Interviewer: How does a small protein grip a surface where oily methionines lie among charged side chains and exposed strand backbone? That is the problem posed by the copper chaperone PCu(A)C from the Bacteroidota/Chlorobiota group.

The target sequence is: MKLLLLALLIFISSPEEKIKIKEPWMRISAEGQSTALFMKIENMVDVADTLYKVECDFAGRVEIHETYQQGDMMGMREVPFIVIPPKSTFELKPRSHHIMVIKLKKDIKKGMQEEFTLYFKQAGKLKVKATAQEMQMPKMEHKH

The starting minibinder, 74 residues long, is: MEAYVVRVDGKEYKLRAEDSAEDYLALSERLFELRRSGRLTPEEAEAVDQMIVLAEALLMAALEEEKRAAEEEQ

The predicted pose of the binder on its target:
């Protein structure tokens, strides 16, 4: 076995060794509507990465959005990417970022698992299965 | 930057940064009824869907904050 071939194989790594997706879930919704995908993105290496595209087979389009505040108003807008700093966890959450899943081609019911493809500049392609859940709404109770 | 506002049938629907959980819930319920009406253009429906997602996300955040504050009173 030539030493050169062995050295080349050592430099090949998979996306799962660089990026870990934690707690992926999506909001339940109906065909023809738009909904959202949430997760935590852990960058396990010492180089920044960039999520620049998300795809799925069951929507018309998928967009990365940020939440912003202007004065006393809240809004959201599409952004071209999210930068994930080295050795960090970036959380997609309210008042930050989320993935809009637009014009569903089918109903998304509680407990379904739906596949997305995430594209990272450094790590490459990563497939993720998100669990469909209701938005968690704690009961409002009377307090004294 | 432009405020995020949906205008349908002469009514405005807005998200405010410092609304209560009750306010976000009421807004999401009004938007859901609007969405079900069948009277929206495709563009209006898409905007309403986006506002529902954000309103529900802000509602969740407000309720989590209320829960955390209550637990800190112990």
């Amino acid at each position: 076995m030539k030493l050169l071939l062995l050295a080349l194989l050592i430099f090949i790594s998979s996306p799962e060794e660089k990026i870990k997706i934690k707690e992926p879930w999506m909001r339940i919704s109906a065909e023809g509507q738009s909904t959202a995908l949430f997760m935590k993105i852990e960058n396990m290496v010492d180089v920044a990465d960039t999520l620049y595209k998300v795809e799925c087979d069951f929507a018309g389009r998928v967009e990365i959005h940020e939440t912003y505040q202007q004065g006393d108003m809240m809004g959201m807008r599409e952004v071209p990417f999210i930068v994930i700093p080295p050795k960090s966890t970036f959380e997609l959450k309210p008042r930050s970022h989320h993935i809009m899943v637009i014009k569903l081609k089918k109903d998304i019911k509680k407990g379904m698992q739906e596949e997305f493809t995430l594209y990272f500049k450094q790590a490459g392609k990563l497939k993720v299965k998100a669990t469909a859940q209701e938005m968690q709404m704690p009961k409002m109770e009377h307090k004294h | 930057m432009e405020a995020y506002v949906v205008r349908v049938d002469g009514k405005e629907y807005k998200l405010r940064a410092e609304d209560s959980a009750e306010d976000y819930l009421a807004l999401s319920e009004r938007l859901f009824e609007l969405r079900r009406s069948g009277r929206l253009t495709p563009e209006e429906a898409e905007a309403v869907d986006q506002m529902i997602v954000l309103a529900e996300a802000l509602l969740m955040a407000a309720l989590e904050e209320e829960k955390r504050a209550a637990e800190e009173e112990q």

Designer: This binder lays its N-terminal loop and second strand against the target's Tyr68 to Gly75 stretch, and its second helix across the neighbouring surface. Every structure and effect here is computed, with no experimental confirmation.

Interviewer: What happens to binding when the binder carries M1Y+E46D+L59Y?

Designer: It is predicted to deteriorate. Binder Glu46 pairs with target Arg61 and rests on Ile102, whereas the shorter aspartate pairs with target Lys103. The tyrosines lose the contacts their predecessors make with target Tyr68 and Met137. Any of these changes could matter, and the starting design stays.

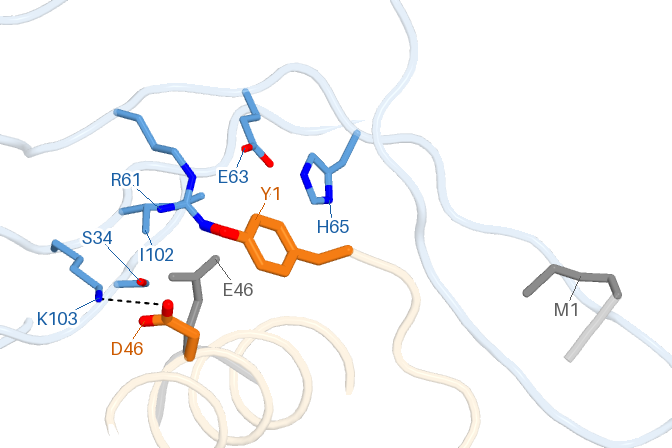
M1Y+E46D near target Arg61, Ile102 and Lys103, with the old binder laid onto the new pose, old side chains gray, new ones orange and target residues blue. The close-ups each come from a single predicted structure, whose polar contacts are dashed; the text counts only contacts that most of the models share.

Interviewer: Imagine the start differing only by E46V+E56F. How would its affinity compare?

Designer: Lower affinity is expected. Valine gives up the salt bridge to target Arg61. Phenylalanine lies against target Trp25, Arg27 and Met135, but cannot pair with the arginine's charge as glutamate does. The ring's packing apparently fails to repay the lost salt bridges.

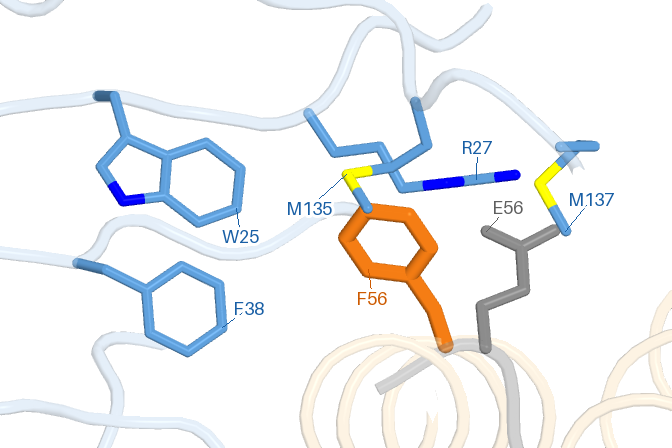
E56F beside target Trp25, Arg27 and Met135.

Interviewer: Does Y4L+D49N bring stronger binding?

Designer: Yes, in the prediction, and this becomes the best design so far. Binder Tyr4 touches target Gly75, while leucine nestles among target Tyr68, Gln70 and Met73, plausibly a better hydrophobic fit. Binder Asn49 loses the aspartate's hydrogen bond to the backbone of target Ser34. Leucine therefore looks the likelier contributor, though the two are not separated.

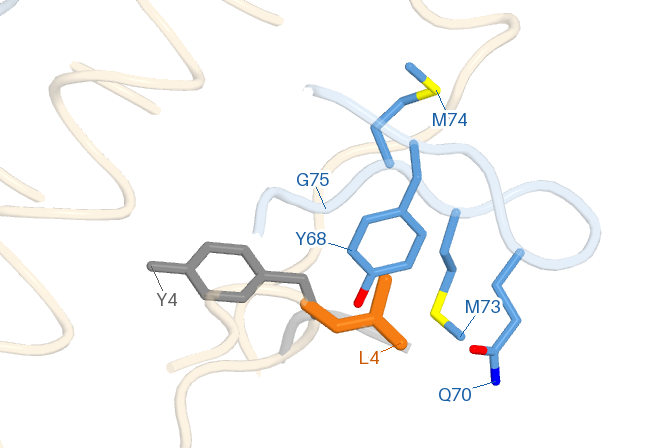
Y4L beside target Tyr68, Gln70 and Met73.

Interviewer: What does L4Y+R16V+A57F do to that design?

Designer: Predicted binding deteriorates sharply. Tyrosine leaves the leucine's niche for target Met76, and valine forfeits binder Arg16's salt bridge with target Asp72. Where binder Ala57 touches only target Pro94, phenylalanine also reaches Ala36, Phe38, His98 and Met135, so broader contact at one position does not ensure a better design.

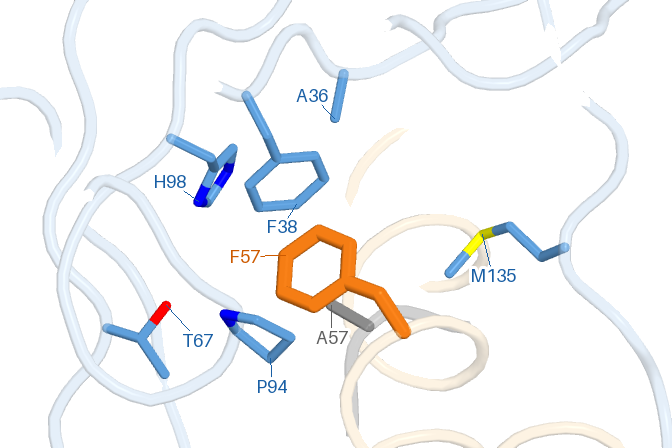
A57F among target Phe38, Pro94 and His98.

Interviewer: How would affinity compare with L4Y+L15V instead?

Designer: It is computed to be lower. Valine keeps binder Leu15's backbone hydrogen bond with target Met74, but tyrosine again abandons target Tyr68, Gln70 and Met73, this time for Gly75. That supports the inference that leucine suits position 4.

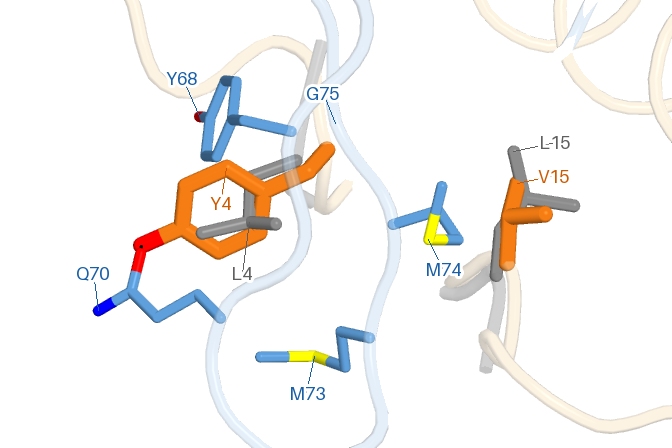
L4Y+L15V near target Tyr68, Met73 and Met74.

Interviewer: Does L4F+L15F+A17S strengthen binding?

Designer: No, modelled binding is far weaker, and no reliable bound arrangement emerges. Beforehand, binder Leu4 fills its niche while Leu15 and Ala17 bond to the backbone of target Met74 and Asp72. Bulky rings might disturb that close pairing, but there are no trustworthy new contacts to show it.

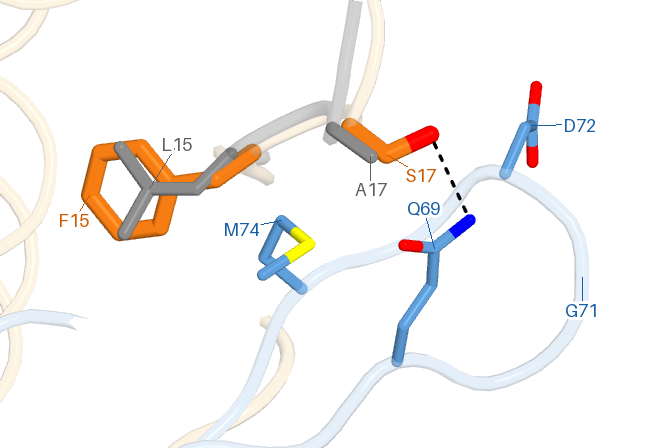
A17S+L15F near target Gln69, Asp72 and Met74.

Interviewer: What happens with A3L+L54F?

Designer: Binding is expected to fall steeply, and the binder's placement becomes uncertain. Binder Ala3 only grazes target Met74 to Met76, and binder Leu54 sits against Gly75 and Met76 on that same strand. Both replacements are larger, so crowding is a possible cause.

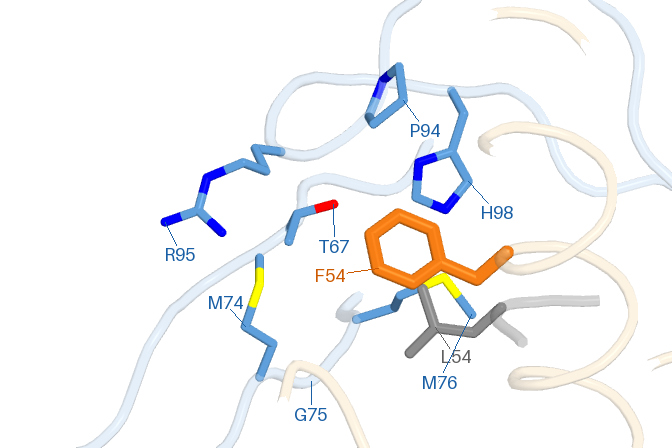
L54F near target Met74, Gly75 and Met76.

Interviewer: Suppose the only differences are N49S+M60I. Where does affinity land?

Designer: Predicted affinity is roughly unchanged, so neither mutation is kept. Serine hydrogen-bonds to target Gln33, which asparagine merely brushes. Isoleucine keeps binder Met60's contact with target Met135 but trades Trp25, Arg27 and Phe38 for Pro94. Gains and losses may cancel.

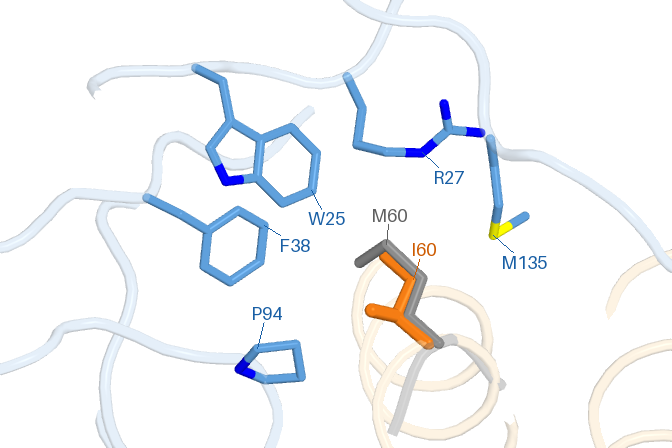
M60I near target Trp25, Pro94 and Met135.

Interviewer: Does L54F+E56K tighten binding?

Designer: No, it weakens greatly in the prediction, with no dependable pose. Lysine replaces the glutamate paired with target Arg27, presumably setting like charges together. Phenylalanine again replaces the leucine lying on target Gly75 and Met76, so charge cannot take all the blame with certainty.

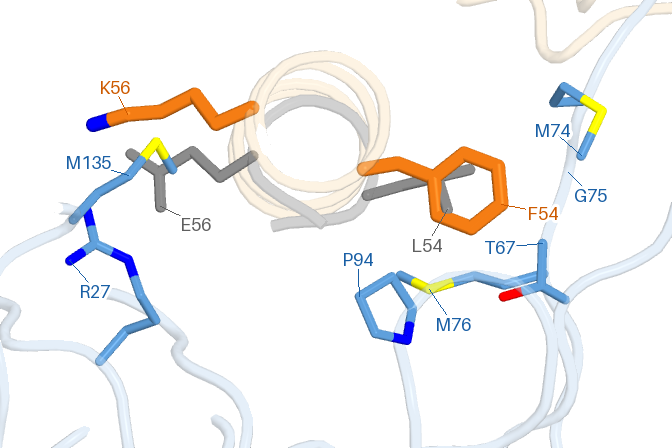
L54F+E56K laid onto the earlier design's pose, near target Arg27, Gly75 and Met76.

Interviewer: How does binding respond to L15K+R35K?

Designer: It is predicted to deteriorate severely, and the complex is again uncertain. One lysine puts a charge where the binder pairs with target Met74, an oily neighbour. The other replaces binder Arg35, whose broad, flat tip can donate several hydrogen bonds and which contacts target Gln33. Either could be costly.

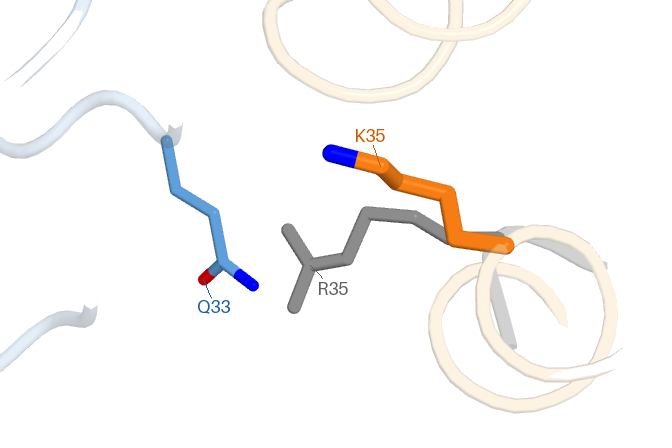
R35K laid onto the earlier design's pose, beside target Gln33.

Interviewer: Picture a version with L59Q+M60Q. How does its affinity compare?

Designer: Higher affinity is predicted, making this the best design so far. Binder Leu59 lies on target Met135 and Met137, and binder Met60 on target Trp25, Arg27, Phe38 and Met135. Both glutamines hydrogen-bond to the backbone of target Gln136, and Gln60 also bonds to its side chain. Long amides seem to suit this loop's available polar groups. The gain comes even though binder Glu56 loses its salt bridge here.

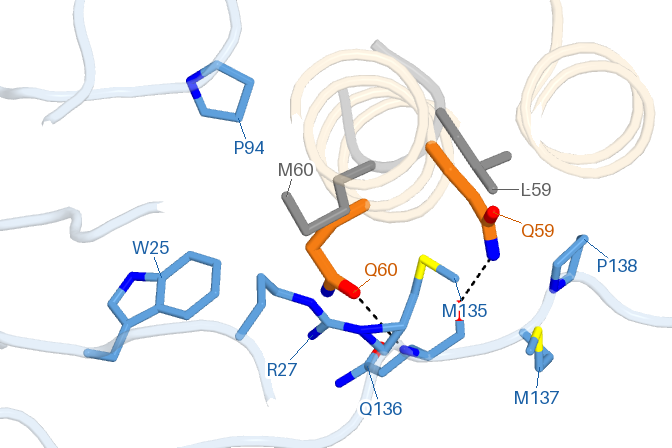
M60Q+L59Q near target Met135, Gln136 and Met137.

Interviewer: Does adding L15P+Q50A+A57N give stronger binding?

Designer: Yes, computed binding strengthens, and all three carry forward. Asparagine keeps the alanine's contact with target Pro94 and adds a hydrogen bond to Arg27. Proline preserves the packing and backbone bond with target Met74, presumably through its carbonyl, since it has no amide hydrogen. Binder Ala50 largely lets go of target Met76 and Met100, while binder Met1 gains contacts with target Glu63 and Ile102. No single mutation can claim the credit.

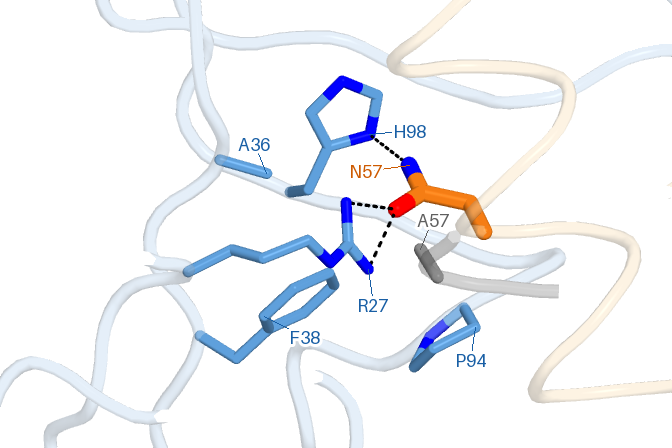
A57N near target Arg27, Phe38 and Pro94.

Interviewer: What happens when that binder carries E2D+L54I?

Designer: Binding is expected to worsen. Aspartate keeps the hydrogen bond to target Tyr68 but loses the longer glutamate's contact with Arg77. Isoleucine touches target Gly75 and Met76 just as leucine does. These small differences do not clearly explain the decline.

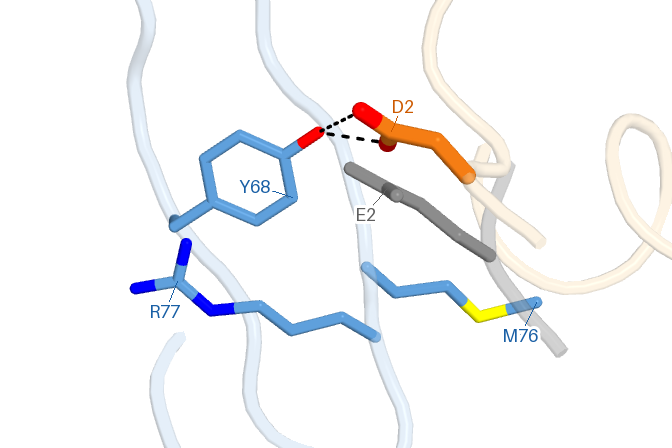
E2D beside target Tyr68 and Arg77.

Interviewer: How would affinity compare with A17G+L58I?

Designer: It is predicted to be much lower. Glycine retains the backbone bond to target Asp72 but lacks the methyl group that rests on Gln69 and Met74. Binder position 58 also leaves target Met74, for Arg95. Uncovering that methionine and loosening the binder's loop may both hurt.

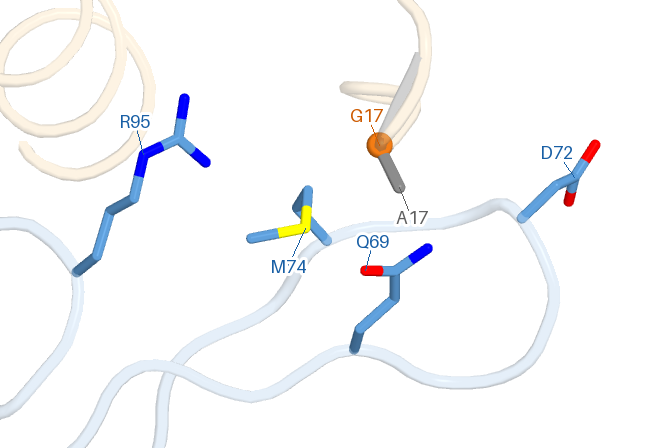
A17G near target Gln69, Asp72 and Met74.

Interviewer: Does L54Q+Q60I improve on the best design so far?

Designer: No, modelled binding weakens markedly. Glutamine at 54 keeps target Met76 but loses Gly75, placing a polar group where leucine packs. Binder Gln60 by now lies on target Trp25, Pro94 and Met135, and isoleucine swaps Trp25 for Arg27. Since isoleucine appears there earlier without evident harm, position 54 is the stronger suspect.

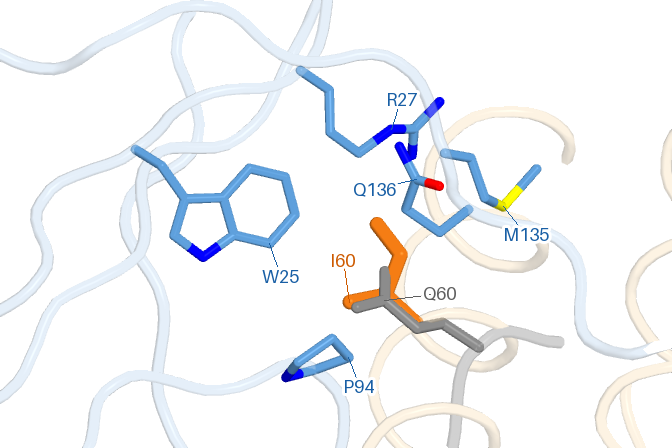
Q60I near target Trp25, Arg27, Pro94 and Met135.

Interviewer: What becomes of binding with M1E+R35Q?

Designer: It declines in the prediction. Binder Met1 rests on target Ile102 and bonds through its backbone to target Glu63 and Glu78. Glutamate loses all of this, perhaps repelled by those acids, and only skims target Arg77. Binder Gln35 keeps the arginine's hydrogen bond to target Gln33 but not its packing.

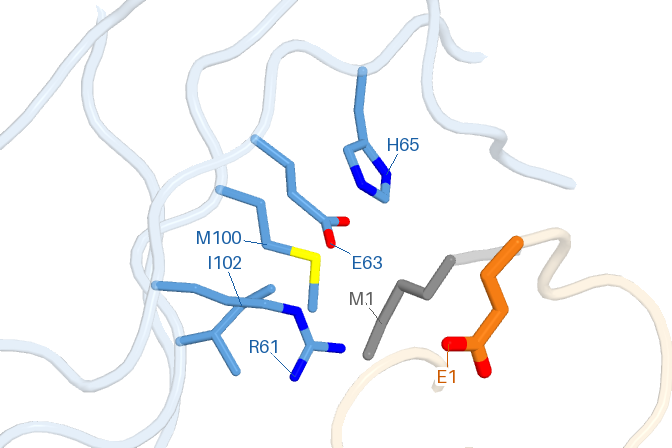
M1E near target Arg61, Glu63 and Ile102.

Interviewer: Imagine E2L+E56K+L58K. How would that affinity compare?

Designer: Far lower affinity is expected, with no credible placement. The mutations remove the side chains that bond to target Tyr68, pair with Arg27 and cover Met74. Repulsion between binder Lys56 and target Arg27 would fit both designs carrying that lysine, though neither isolates it.

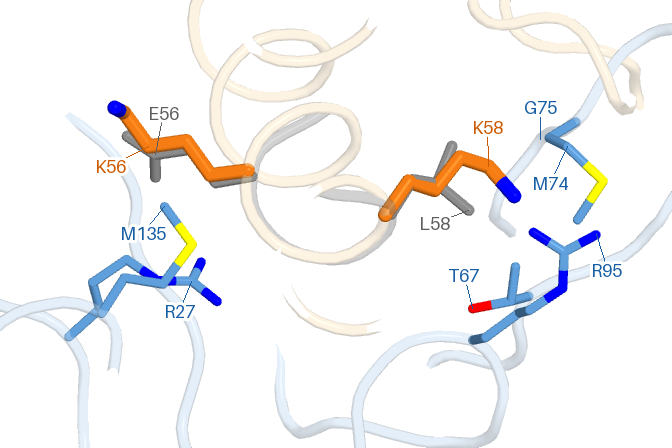
E56K+L58K laid onto the earlier design's pose, near target Arg27, Met74 and Arg95.

Interviewer: Which design is best overall?

Designer: The one carrying Y4L+L15P+D49N+Q50A+A57N+L59Q+M60Q. It is predicted to bind far better than the start, with a confidently modelled interface.

Its sequence is: MEALVVRVDGKEYKPRAEDSAEDYLALSERLFELRRSGRLTPEEAEAVNAMIVLAENLQQAALEEEKRAAEEEQ

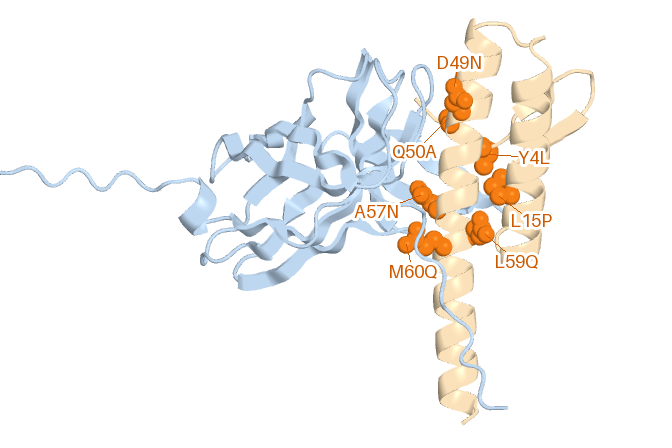
The whole final complex, with the target pale blue, the binder pale orange and side chains that differ from the start as orange spheres.

Interviewer: What does this target want from a binder?

Designer: The predictions favor backbone pairing from binder positions 3, 15 and 17 to target Met76, Met74 and Asp72, surrounded by modest nonpolar side chains. That means leucine at 4, leucine or proline at 15, alanine at 17, and leucines at 54 and 58 over the target's methionine-rich strand, with binder Met1 on target Ile102.

Around that core, they favor binder glutamates at 46 and 56 facing target Arg61 and Arg27, and arginines at 16 and 35 facing target Asp72 and Gln33. Amides suit binder position 57, beside target Arg27, and positions 59 and 60, along the target's Met135 loop.

They disfavor designs with aromatic rings at binder positions 4 or 54, glutamine at 54, glycine at 17, glutamate at 1, or lysine at 15, 56 or 58. Because the mutations always come in groups, each of these preferences remains an inference.